User: Here are an antibody Fv and its target, an OB-fold nucleic acid binding domain-containing protein from Enterobacteriaceae, possibly just one domain of it. How does the starting design sit?

Target: RYEDRTQLYKIGDLLPAIYATVEGEVLNCNISFGGRRMMTCQISDGTGILTMRFFNFNAAMKNSLATGRRVTAYGEIKRGNHGAEIIH

Starting design: VH: QVQLQQSGPEDVKPGASVKISCKASGYSFTDDYHFINWVKQSPGKGLEWLAHISSNGYATYNPSLKSRATLTVDKSSSTVYLELRSLTSEDSSVYYCARTDFKSGSSGMDYWGQGTTVTVSS VL: DIVMTQTPSSLPVSLGDQASISCRSSQSLLSLNGTNYLEWYLQKPGQSPKLLIYKASKRASGVPDRFSGSGSGTDFTLKISRVEAEDLGIYYCFQTYFVPRTFGAGTKLELK

Predicted structure:
């Protein structure tokens, strides 16, 4: 299915199983070491909070997602325990 | 019961600073799915949205504050602070904190503090 | 900044009347998914504002069903089907689509 990556969704509108492009500011970005090394970042555009999870990442990527940075993210929206998320 | 408890009234002189607190209880303050907003109301006037801050300390400000304000958060006490600097008589107002909680599916300010009156007089 | 224009500024009513308050936004508040980011608040004298309506038409918890919100895009309406004494006060619309978030100037619902 074709998806127009130039159309921005409001984070509060995100529904599971769609592909969406959002723009927001990074609220936090943390690394955890449970079973796998994982980076979890949250962004907001004021209408909601989107969680992004990364299993492959490096220092440059983490620096690009520093708190307060304005970012654009694209991916399939999934339903997580705490709301909408994108798994990379 | 969600509650937002604000600090008491402030009576200050022009040019001074004030720091108002808003203590949250009755919900998980440290979860990343809410903002605390600050709203100003001058006597007999309407409401003005000033800023909001996440539990992780990232804030967005109304440009009308002209960089005179700083929001901070203390996670350990579940408290948000609004500092206003270089006060003038136009800053004499009631200041409210209010919660927006995205986990409930609402984007509205569902719980409000009682308000803090700031009076700036010479 | 987005300008929110409320009409009327004052609305005198008798108890039991239907009341209608208009709010117009200088730009559309309608998202791609059909959500209108418009809220209504009531402030009684000496009290903090209270959320009545969010997303243009959804009643907040505990709000009686005599309150209804409608409209889309730039034009929004709050209706009270039968005004009660507890409904008197100042009503504000509020947009959350754009930063800074902005309120209307308010509509005072008062007895004739």
């Amino acid at each position: 299915r074709y998806e127009d990556r130039t159309q921005l969704y409001k984070i509060g509108d995100l529904l599971p199983a769609i592909y969406a492009t959002v723009e927001g500011e990074v609220l936090n970005c943390n690394i955890s070491f449970g079973g796998r090394r994982m980076m979890t970042c949250q962004i907001s555009d004021g209408t909601g909070i989107l969680t992004m999870r990364f299993f492959n990442f490096n220092a440059a990527m983490k620096n690009s997602l520093a708190t307060g940075r304005r970012v654009t993210a694209y991916g399939e929206i999934k339903r997580g325990n705490h709301g909408a998320e994108i798994i990379h | 019961q969600v509650q937002l408890q604000q600090s008491g009234p402030e009576d200050v002189k022009p040019g001074a600073s004030v720091k108002i607190s808003c203590k949250a209880s009755g919900y998980s303050f440290t979860d990343d799915y809410h903002f605390i907003n600050w709203v100003k109301q001058s006597p007999g006037k309407g409401l003005e949205w000033l800023a909001h801050i996440s539990s992780n300390g990232y804030a967005t400000y109304n440009p009308s504050l002209k960089s005179r304000a700083t929001l901070t958060v203390d996670k350990s006490s579940s408290t948000v602070y609004l500092e206003l600097r270089s006060l003038t008589s136009e800053d004499s107002s009631v200041y409210y904190c209010a919660r927006t909680d995205f986990k409930s599916g609402s984007s509205g300010m569902d719980y409000w503090g009682q308000g803090t009156t700031v009076t700036v007089s010479s | 900044d987005i300008v929110m224009t409320q009409t009327p500024s004052s609305l005198p009513v008798s108890l039991g009347d239907q009341a209608s308050i208009s709010c117009r936004s200088s730009q559309s508040l309608l998202s791609l998914n059909g959500t209108n980011y418009l809220e209504w608040y009531l402030q009684k004298p000496g009290q903090s504002p209270k959320l009545l309506i969010y997303k243009a038409s959804k009643r907040a918890s505990g709000v009686p069903d005599r309150f209804s919100g409608s409209g889309s895009g730039t034009d929004f309406t709050l209706k009270i089907s039968r005004v009660e004494a507890e409904d008197l006060g100042i009503y504000y619309c509020f947009q959350t689509y754009f930063v800074p978030r902005t309120f209307g100037a308010g509509t005072k619902l008062e007895l004739k």

Advisor: With each chain numbered sequentially, VH Y33, F35 and Y58 lie against the target's strand residues E25, L27, Q42 and T51 and nearby loops. VH F102, in CDR-H3, covers the target's G46 to I49 loop. In VL, CDR-L1 surrounds the target's helical D13, while Y97 and R101 of CDR-L3 hydrogen-bond to target K10 and the G46 backbone, respectively. All structures and effects here are computed, with each outcome drawn from comparing predicted interfaces rather than from measurement.

User: What does the candidate VH Y58W do?

Advisor: This CDR-H2 tyrosine hydrogen-bonds to target E25 and rests against L27 and G68. Predicted binding is weaker, so the starting design remains the incumbent. No reliable pose emerges; the larger indole may fit this patch poorly.

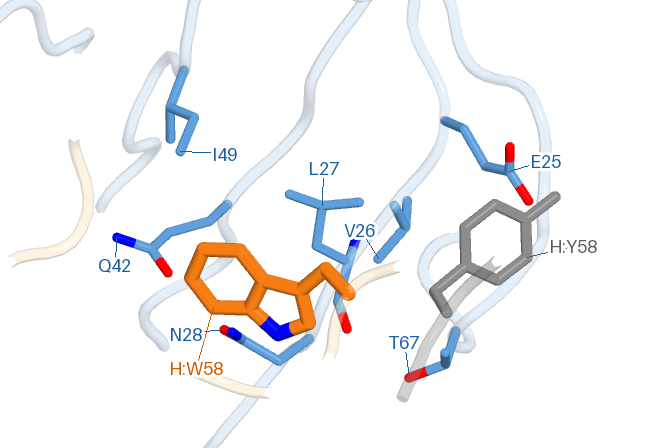
VH Y58W near target E25, L27 and T67, with the old side chain gray, the new one orange and target residues blue. Each close-up shows one of several predicted models, with close polar atoms joined by dashes; some don't hold up in repeat predictions, and the text doesn't count them.

User: And VL L32V, in CDR-L1?

Advisor: The leucine touches target loop residues Q7 and Y9. Valine gives stronger predicted binding and becomes the incumbent. It keeps the same partners, so the contacts do not explain the gain, though a shorter hydrophobic side chain may fit more easily.

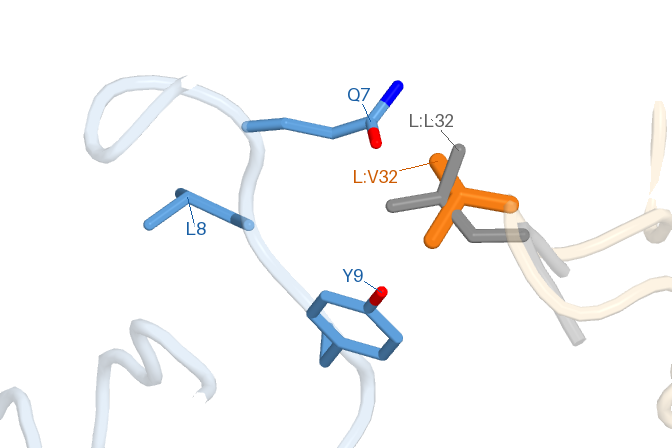
VL L32V beside target Q7, L8 and Y9.

User: What about VH F102W+VL N33Y?

Advisor: VH F102 covers target G46 to I49, while VL N33 touches Y9 and bonds to the D13 backbone. Predicted binding is far weaker. The pose is uncertain, and either enlargement could be responsible.

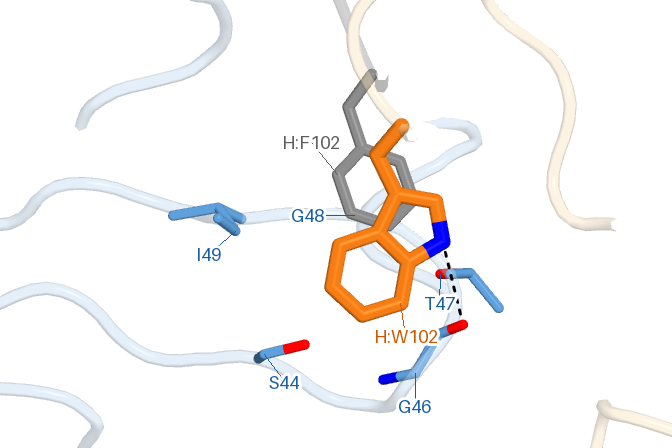
VH F102W at the target's G46 to I49 loop.

User: How does VH T60K+VL T35N fare?

Advisor: VH T60, in CDR-H2, only grazes target E25, and VL T35 hydrogen-bonds to D13. Predicted binding is stronger, and both mutations join the incumbent. VH K60 forms a salt bridge with E25, though it also approaches the positive target R70, and VL N35 keeps the D13 bond. VH F35 loses contact with target S44. Charge pairing is a plausible cause of the gain, but neither mutation is tested alone.

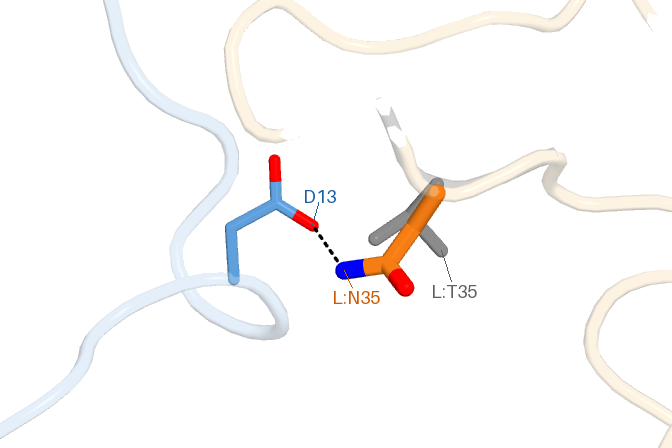
VL T35N beside target D13.

User: What happens with VH N56P+VH Y58F+VL Y37L+VL Y97F?

Advisor: VH N56 brushes target L27 and N28, and VH Y58 bonds to E25. VL Y37 bonds to D13 and touches K10 and T47, while VL Y97 meets K10. This candidate's predicted binding is far weaker, with no dependable pose. Losing hydrogen bonds or constraining CDR-H2 with proline could matter, but the effects cannot be separated.

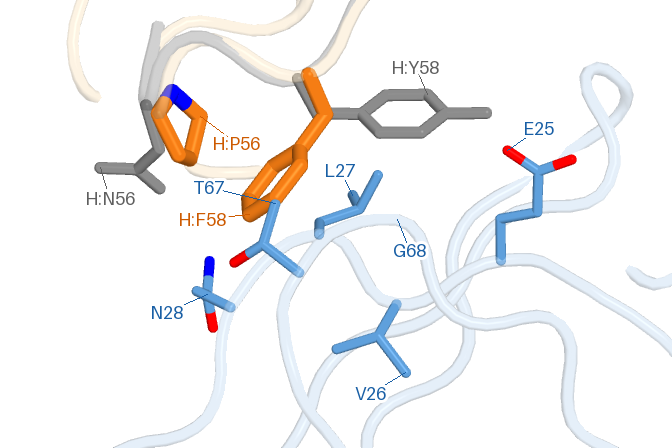
VH Y58F and N56P laid onto the earlier design's pose, near target E25, L27, N28 and G68.

User: And VH D32N+VH S54Y?

Advisor: VH D32, in CDR-H1, bonds to target N28 and touches Q42; VH S54, in CDR-H2, has no consistent partner. Predicted binding is about the same, so the incumbent stays. VH N32 now meets target L27, and VH Y54 lies against L27 and bonds to S44. VH F35 shifts from L27 to G46, so gains and losses may cancel.

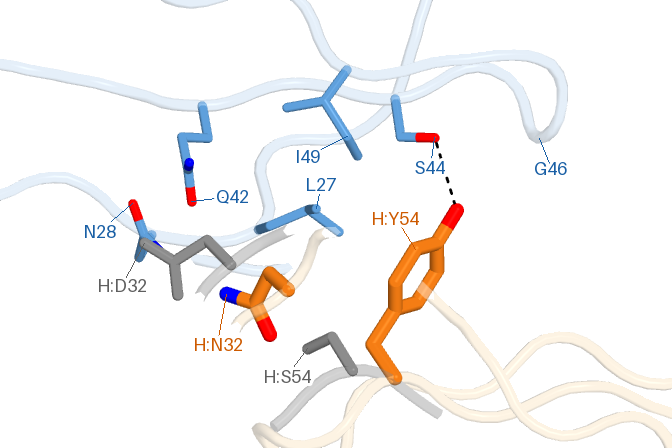
VH D32N and S54Y near target L27, N28, Q42 and S44.

User: What does VH H52K do?

Advisor: This CDR-H2 histidine makes no lasting target contact. With lysine, predicted binding is weaker. It scarcely reaches target G46, and VH F102 loses its contact there. The charge finds no partner and may disturb the neighbouring packing.

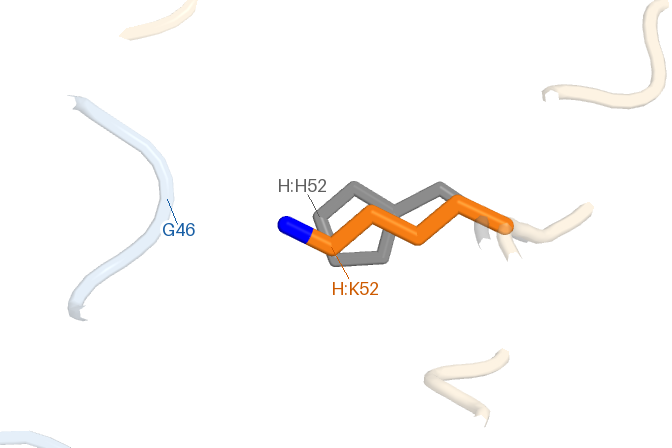
VH H52K near target G46.

User: What about VH D32N alone, given the aspartate's contacts with target N28 and Q42?

Advisor: Predicted binding is essentially unchanged, and the mutation is not kept. Asparagine hydrogen-bonds to Q42 instead of N28, suggesting that the negative charge is dispensable.

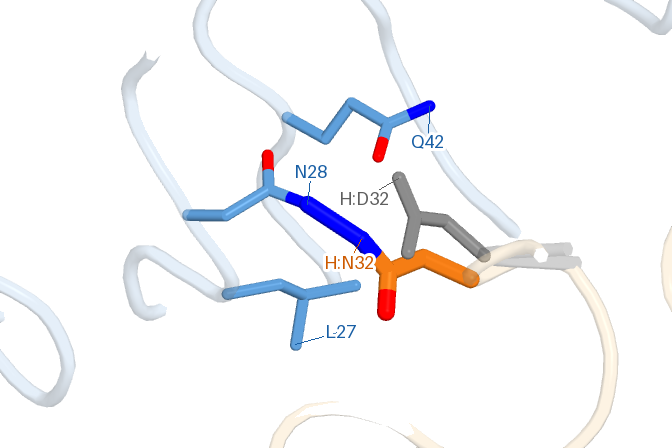
VH D32N near target L27, N28 and Q42.

User: How about VH Y58P+VH K103Q?

Advisor: VH Y58 bonds to target E25 and touches L27, T67 and G68; VH K103, in CDR-H3, rests against H82. The pair has weaker predicted binding. Glutamine gains a hydrogen bond to H82, while proline loses the E25 bond and the T67 contact. Removing the aromatic ring may be the cost, although neither mutation is isolated.

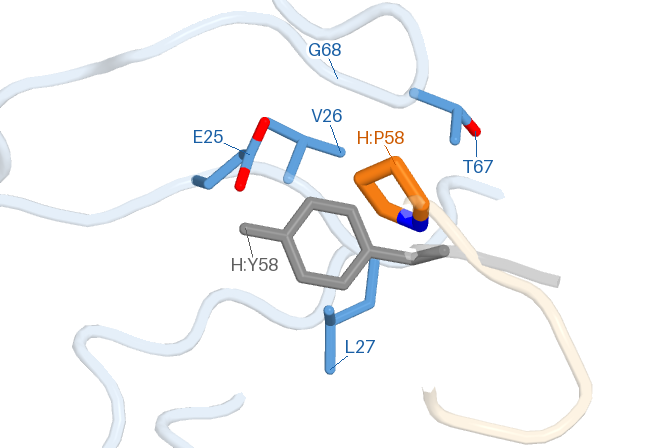
VH Y58P near target E25, L27, T67 and G68.

User: What follows from VH F102N?

Advisor: The phenylalanine spans target G46 to I49. Predicted binding becomes far weaker. Asparagine reaches only G48 and I49, and VH D32 and Y33 lose their bonds to target N28 and Q42, respectively. A small polar group probably covers this glycine-rich loop poorly.

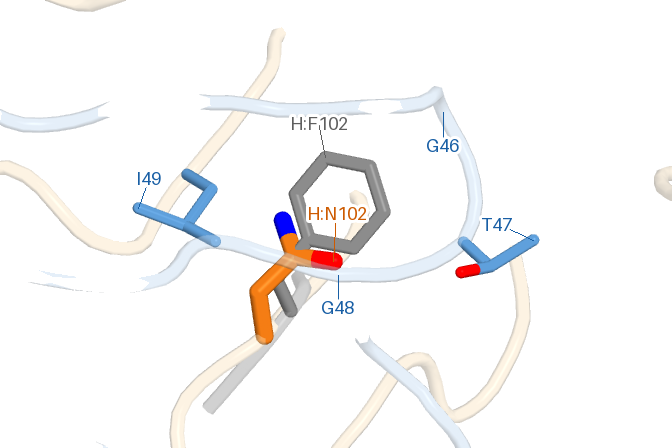
VH F102N beside target G46, T47, G48 and I49.

User: And VH F102P, replacing the same ring on that loop?

Advisor: Predicted binding is again far weaker, and the pose is unresolved. Proline lacks the ring's reach and may also reshape CDR-H3.

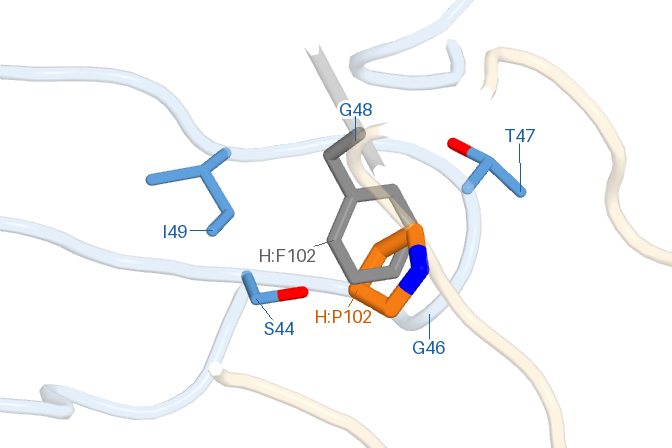
VH F102P near target S44 and G46 to I49.

User: What about VH F102I, a hydrophobic substitute at that loop contact?

Advisor: It too shows far weaker predicted binding, without a trustworthy pose. Hydrophobicity alone seems insufficient; a chain branched near the backbone may not mimic a flat ring.

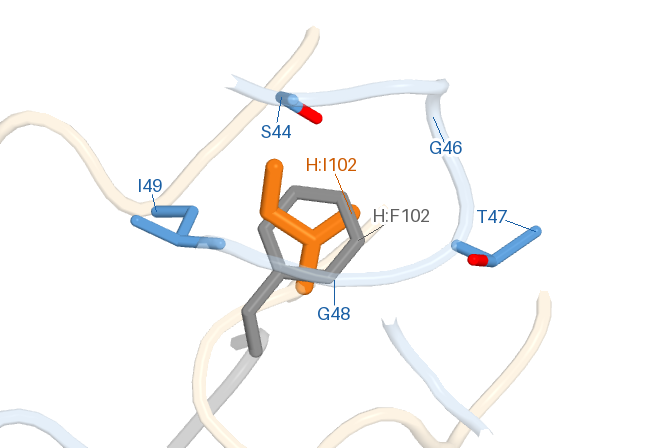
VH F102I at the target's G46 to I49 loop.

User: How does VH D32P compare?

Advisor: The aspartate bonds to target N28 and touches Q42. Proline makes predicted binding weaker. It still touches Q42 but makes no hydrogen bond, and neighbouring VH Y33 loses its Q42 bond. Since asparagine is tolerated, lost polarity or a constrained backbone is likelier to matter than lost charge.

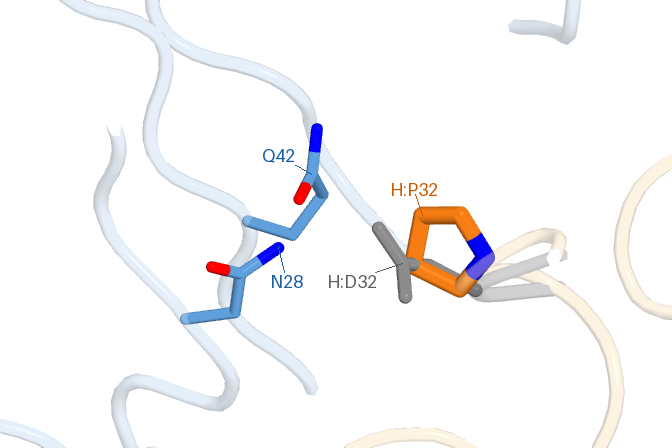
VH D32P beside target N28 and Q42.

User: And VH D32L+VH Y33F+VH F102D+VL Y97A?

Advisor: VH D32 bonds to target N28, VH Y33 bonds to Q42 and T51, VH F102 covers G46 to I49, and VL Y97 meets K10. Predicted binding is far weaker, and no credible pose results. Losing VH F102 fits the earlier pattern, but the other mutations may contribute.

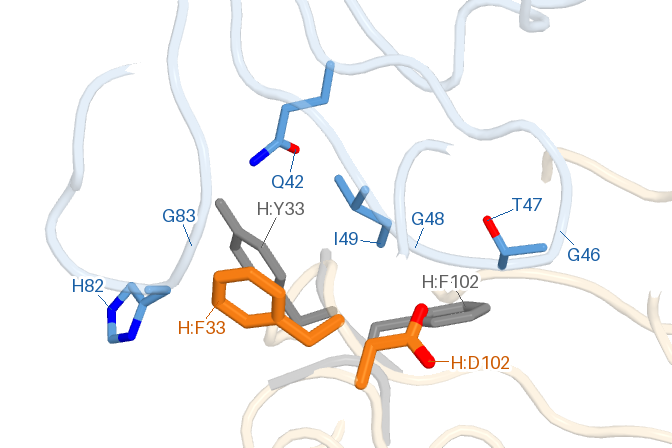
VH Y33F and F102D laid onto the earlier design's pose, near target Q42, G46 to I49 and H82.

User: What does VH F35I do?

Advisor: This CDR-H1 phenylalanine leans on target L27. The candidate's predicted binding is weaker. Isoleucine holds no steady target contact, and VH Y33 loses its bond to target Q42. The ring probably supplies reach and supports its neighbours.

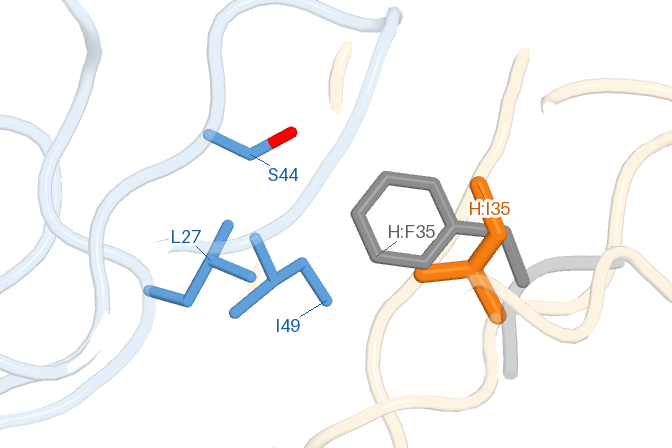
VH F35I near target L27, S44 and I49.

User: What about VH F102W by itself, where phenylalanine covers target G46 to I49?

Advisor: Predicted binding is far weaker. Tryptophan touches the same residues, so the contacts leave this unexplained, though its bulk may spoil the fit. It could account for the earlier loss alongside VL N33Y, whose own effect remains unknown.

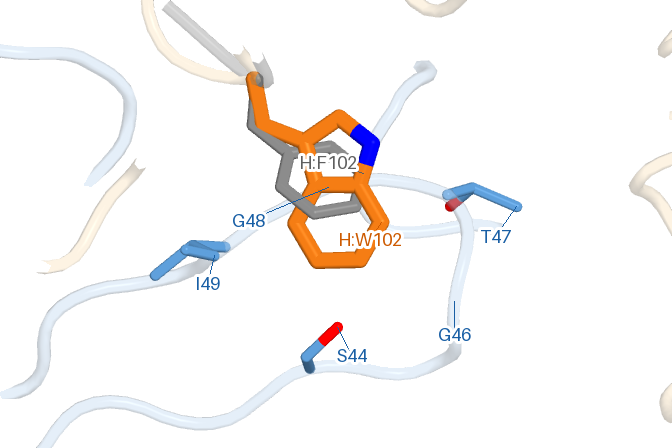
VH F102W near target S44 and G46 to I49.

User: And VH F102L, against the same loop?

Advisor: Predicted binding is weaker, though less severely than with the other substitutions here. Leucine keeps target T47, G48 and I49 but misses G46, while VH Y33 loses its bonds to target Q42 and T51. Leucine may come closest to phenylalanine's size and shape without matching it.

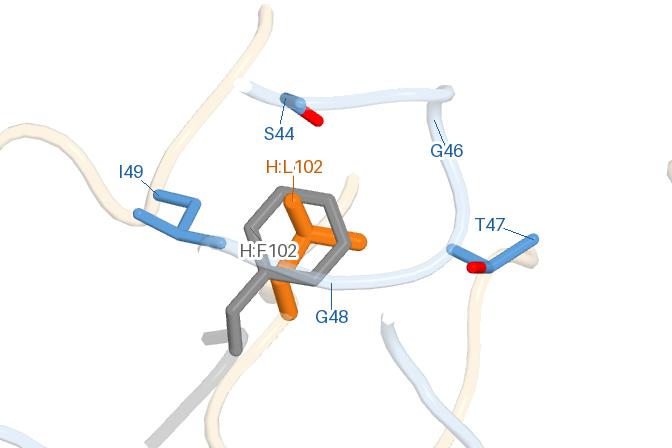
VH F102L beside the target's G46 to I49 loop.

User: What happens with VH D32N+VH S54Y+VH N56S+VH Y58F?

Advisor: VH D32 bonds to target N28, VH S54 has no regular partner, VH N56 skims L27 and N28, and VH Y58 bonds to E25. Predicted binding is stronger, making this the incumbent. VH N32 bonds to target Q42, VH Y54 bonds to S44 and lies across L27 and I49, and VH S56 bonds to the L27 backbone. VH F58 keeps its packing against E25, L27 and G68 without the hydroxyl, while VH F35 moves from L27 to G46. Since VH D32N+VH S54Y was neutral, adding the other two mutations makes the difference, perhaps by letting CDR-H2 settle around L27. Their individual shares are unknown.

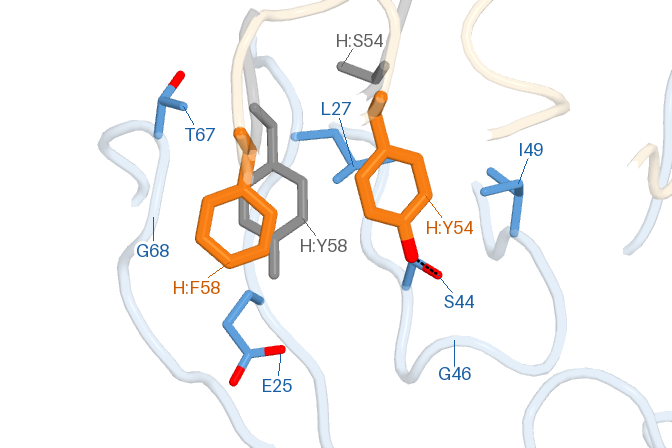
VH Y58F and S54Y near target E25, L27, S44, I49 and G68.

User: Which design is best overall?

Advisor: That last candidate, with a confidently modelled interface and far stronger predicted binding than the start. It carries D32N+S54Y+N56S+Y58F+T60K in VH and L32V+T35N in VL.

Final design: VH: QVQLQQSGPEDVKPGASVKISCKASGYSFTDNYHFINWVKQSPGKGLEWLAHIYSSGFAKYNPSLKSRATLTVDKSSSTVYLELRSLTSEDSSVYYCARTDFKSGSSGMDYWGQGTTVTVSS VL: DIVMTQTPSSLPVSLGDQASISCRSSQSLLSVNGNNYLEWYLQKPGQSPKLLIYKASKRASGVPDRFSGSGSGTDFTLKISRVEAEDLGIYYCFQTYFVPRTFGAGTKLELK

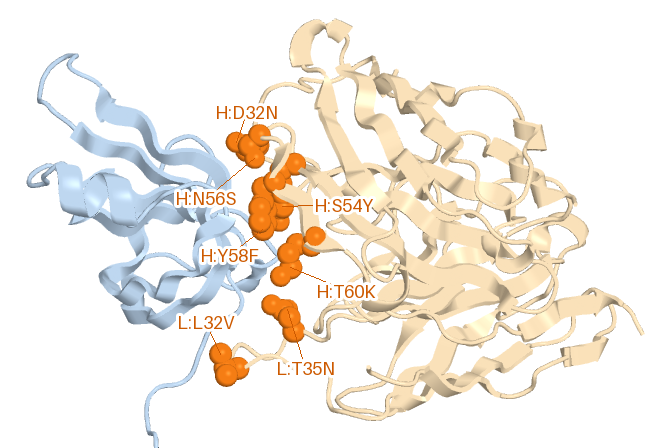
The whole final complex, with the target pale blue, the binder pale orange and side chains that differ from the start as orange spheres.

User: So what does this target want from a binder?

Advisor: The predictions most clearly favor phenylalanine at VH 102, over the target loop around T47 to I49, and they prefer phenylalanine to isoleucine at VH 35. Around target L27, the favored combination has tyrosine at VH 54, serine at VH 56 and phenylalanine at VH 58, with lysine at VH 60 pairing with target E25. Near target Q42, VH 32 accepts aspartate or asparagine, beside the hydrogen-bonding VH Y33.

On VL, they favor valine over leucine at position 32, against target Q7 and Y9. The best design also keeps polar VL S31, N33, N35 and Y37 around target D13, VL Y97 at K10 and VL R101 at the G46 backbone, though none is tested singly.

They disfavor every replacement tried for VH F102, as well as tryptophan at VH 58, proline at VH 32 and lysine at VH 52.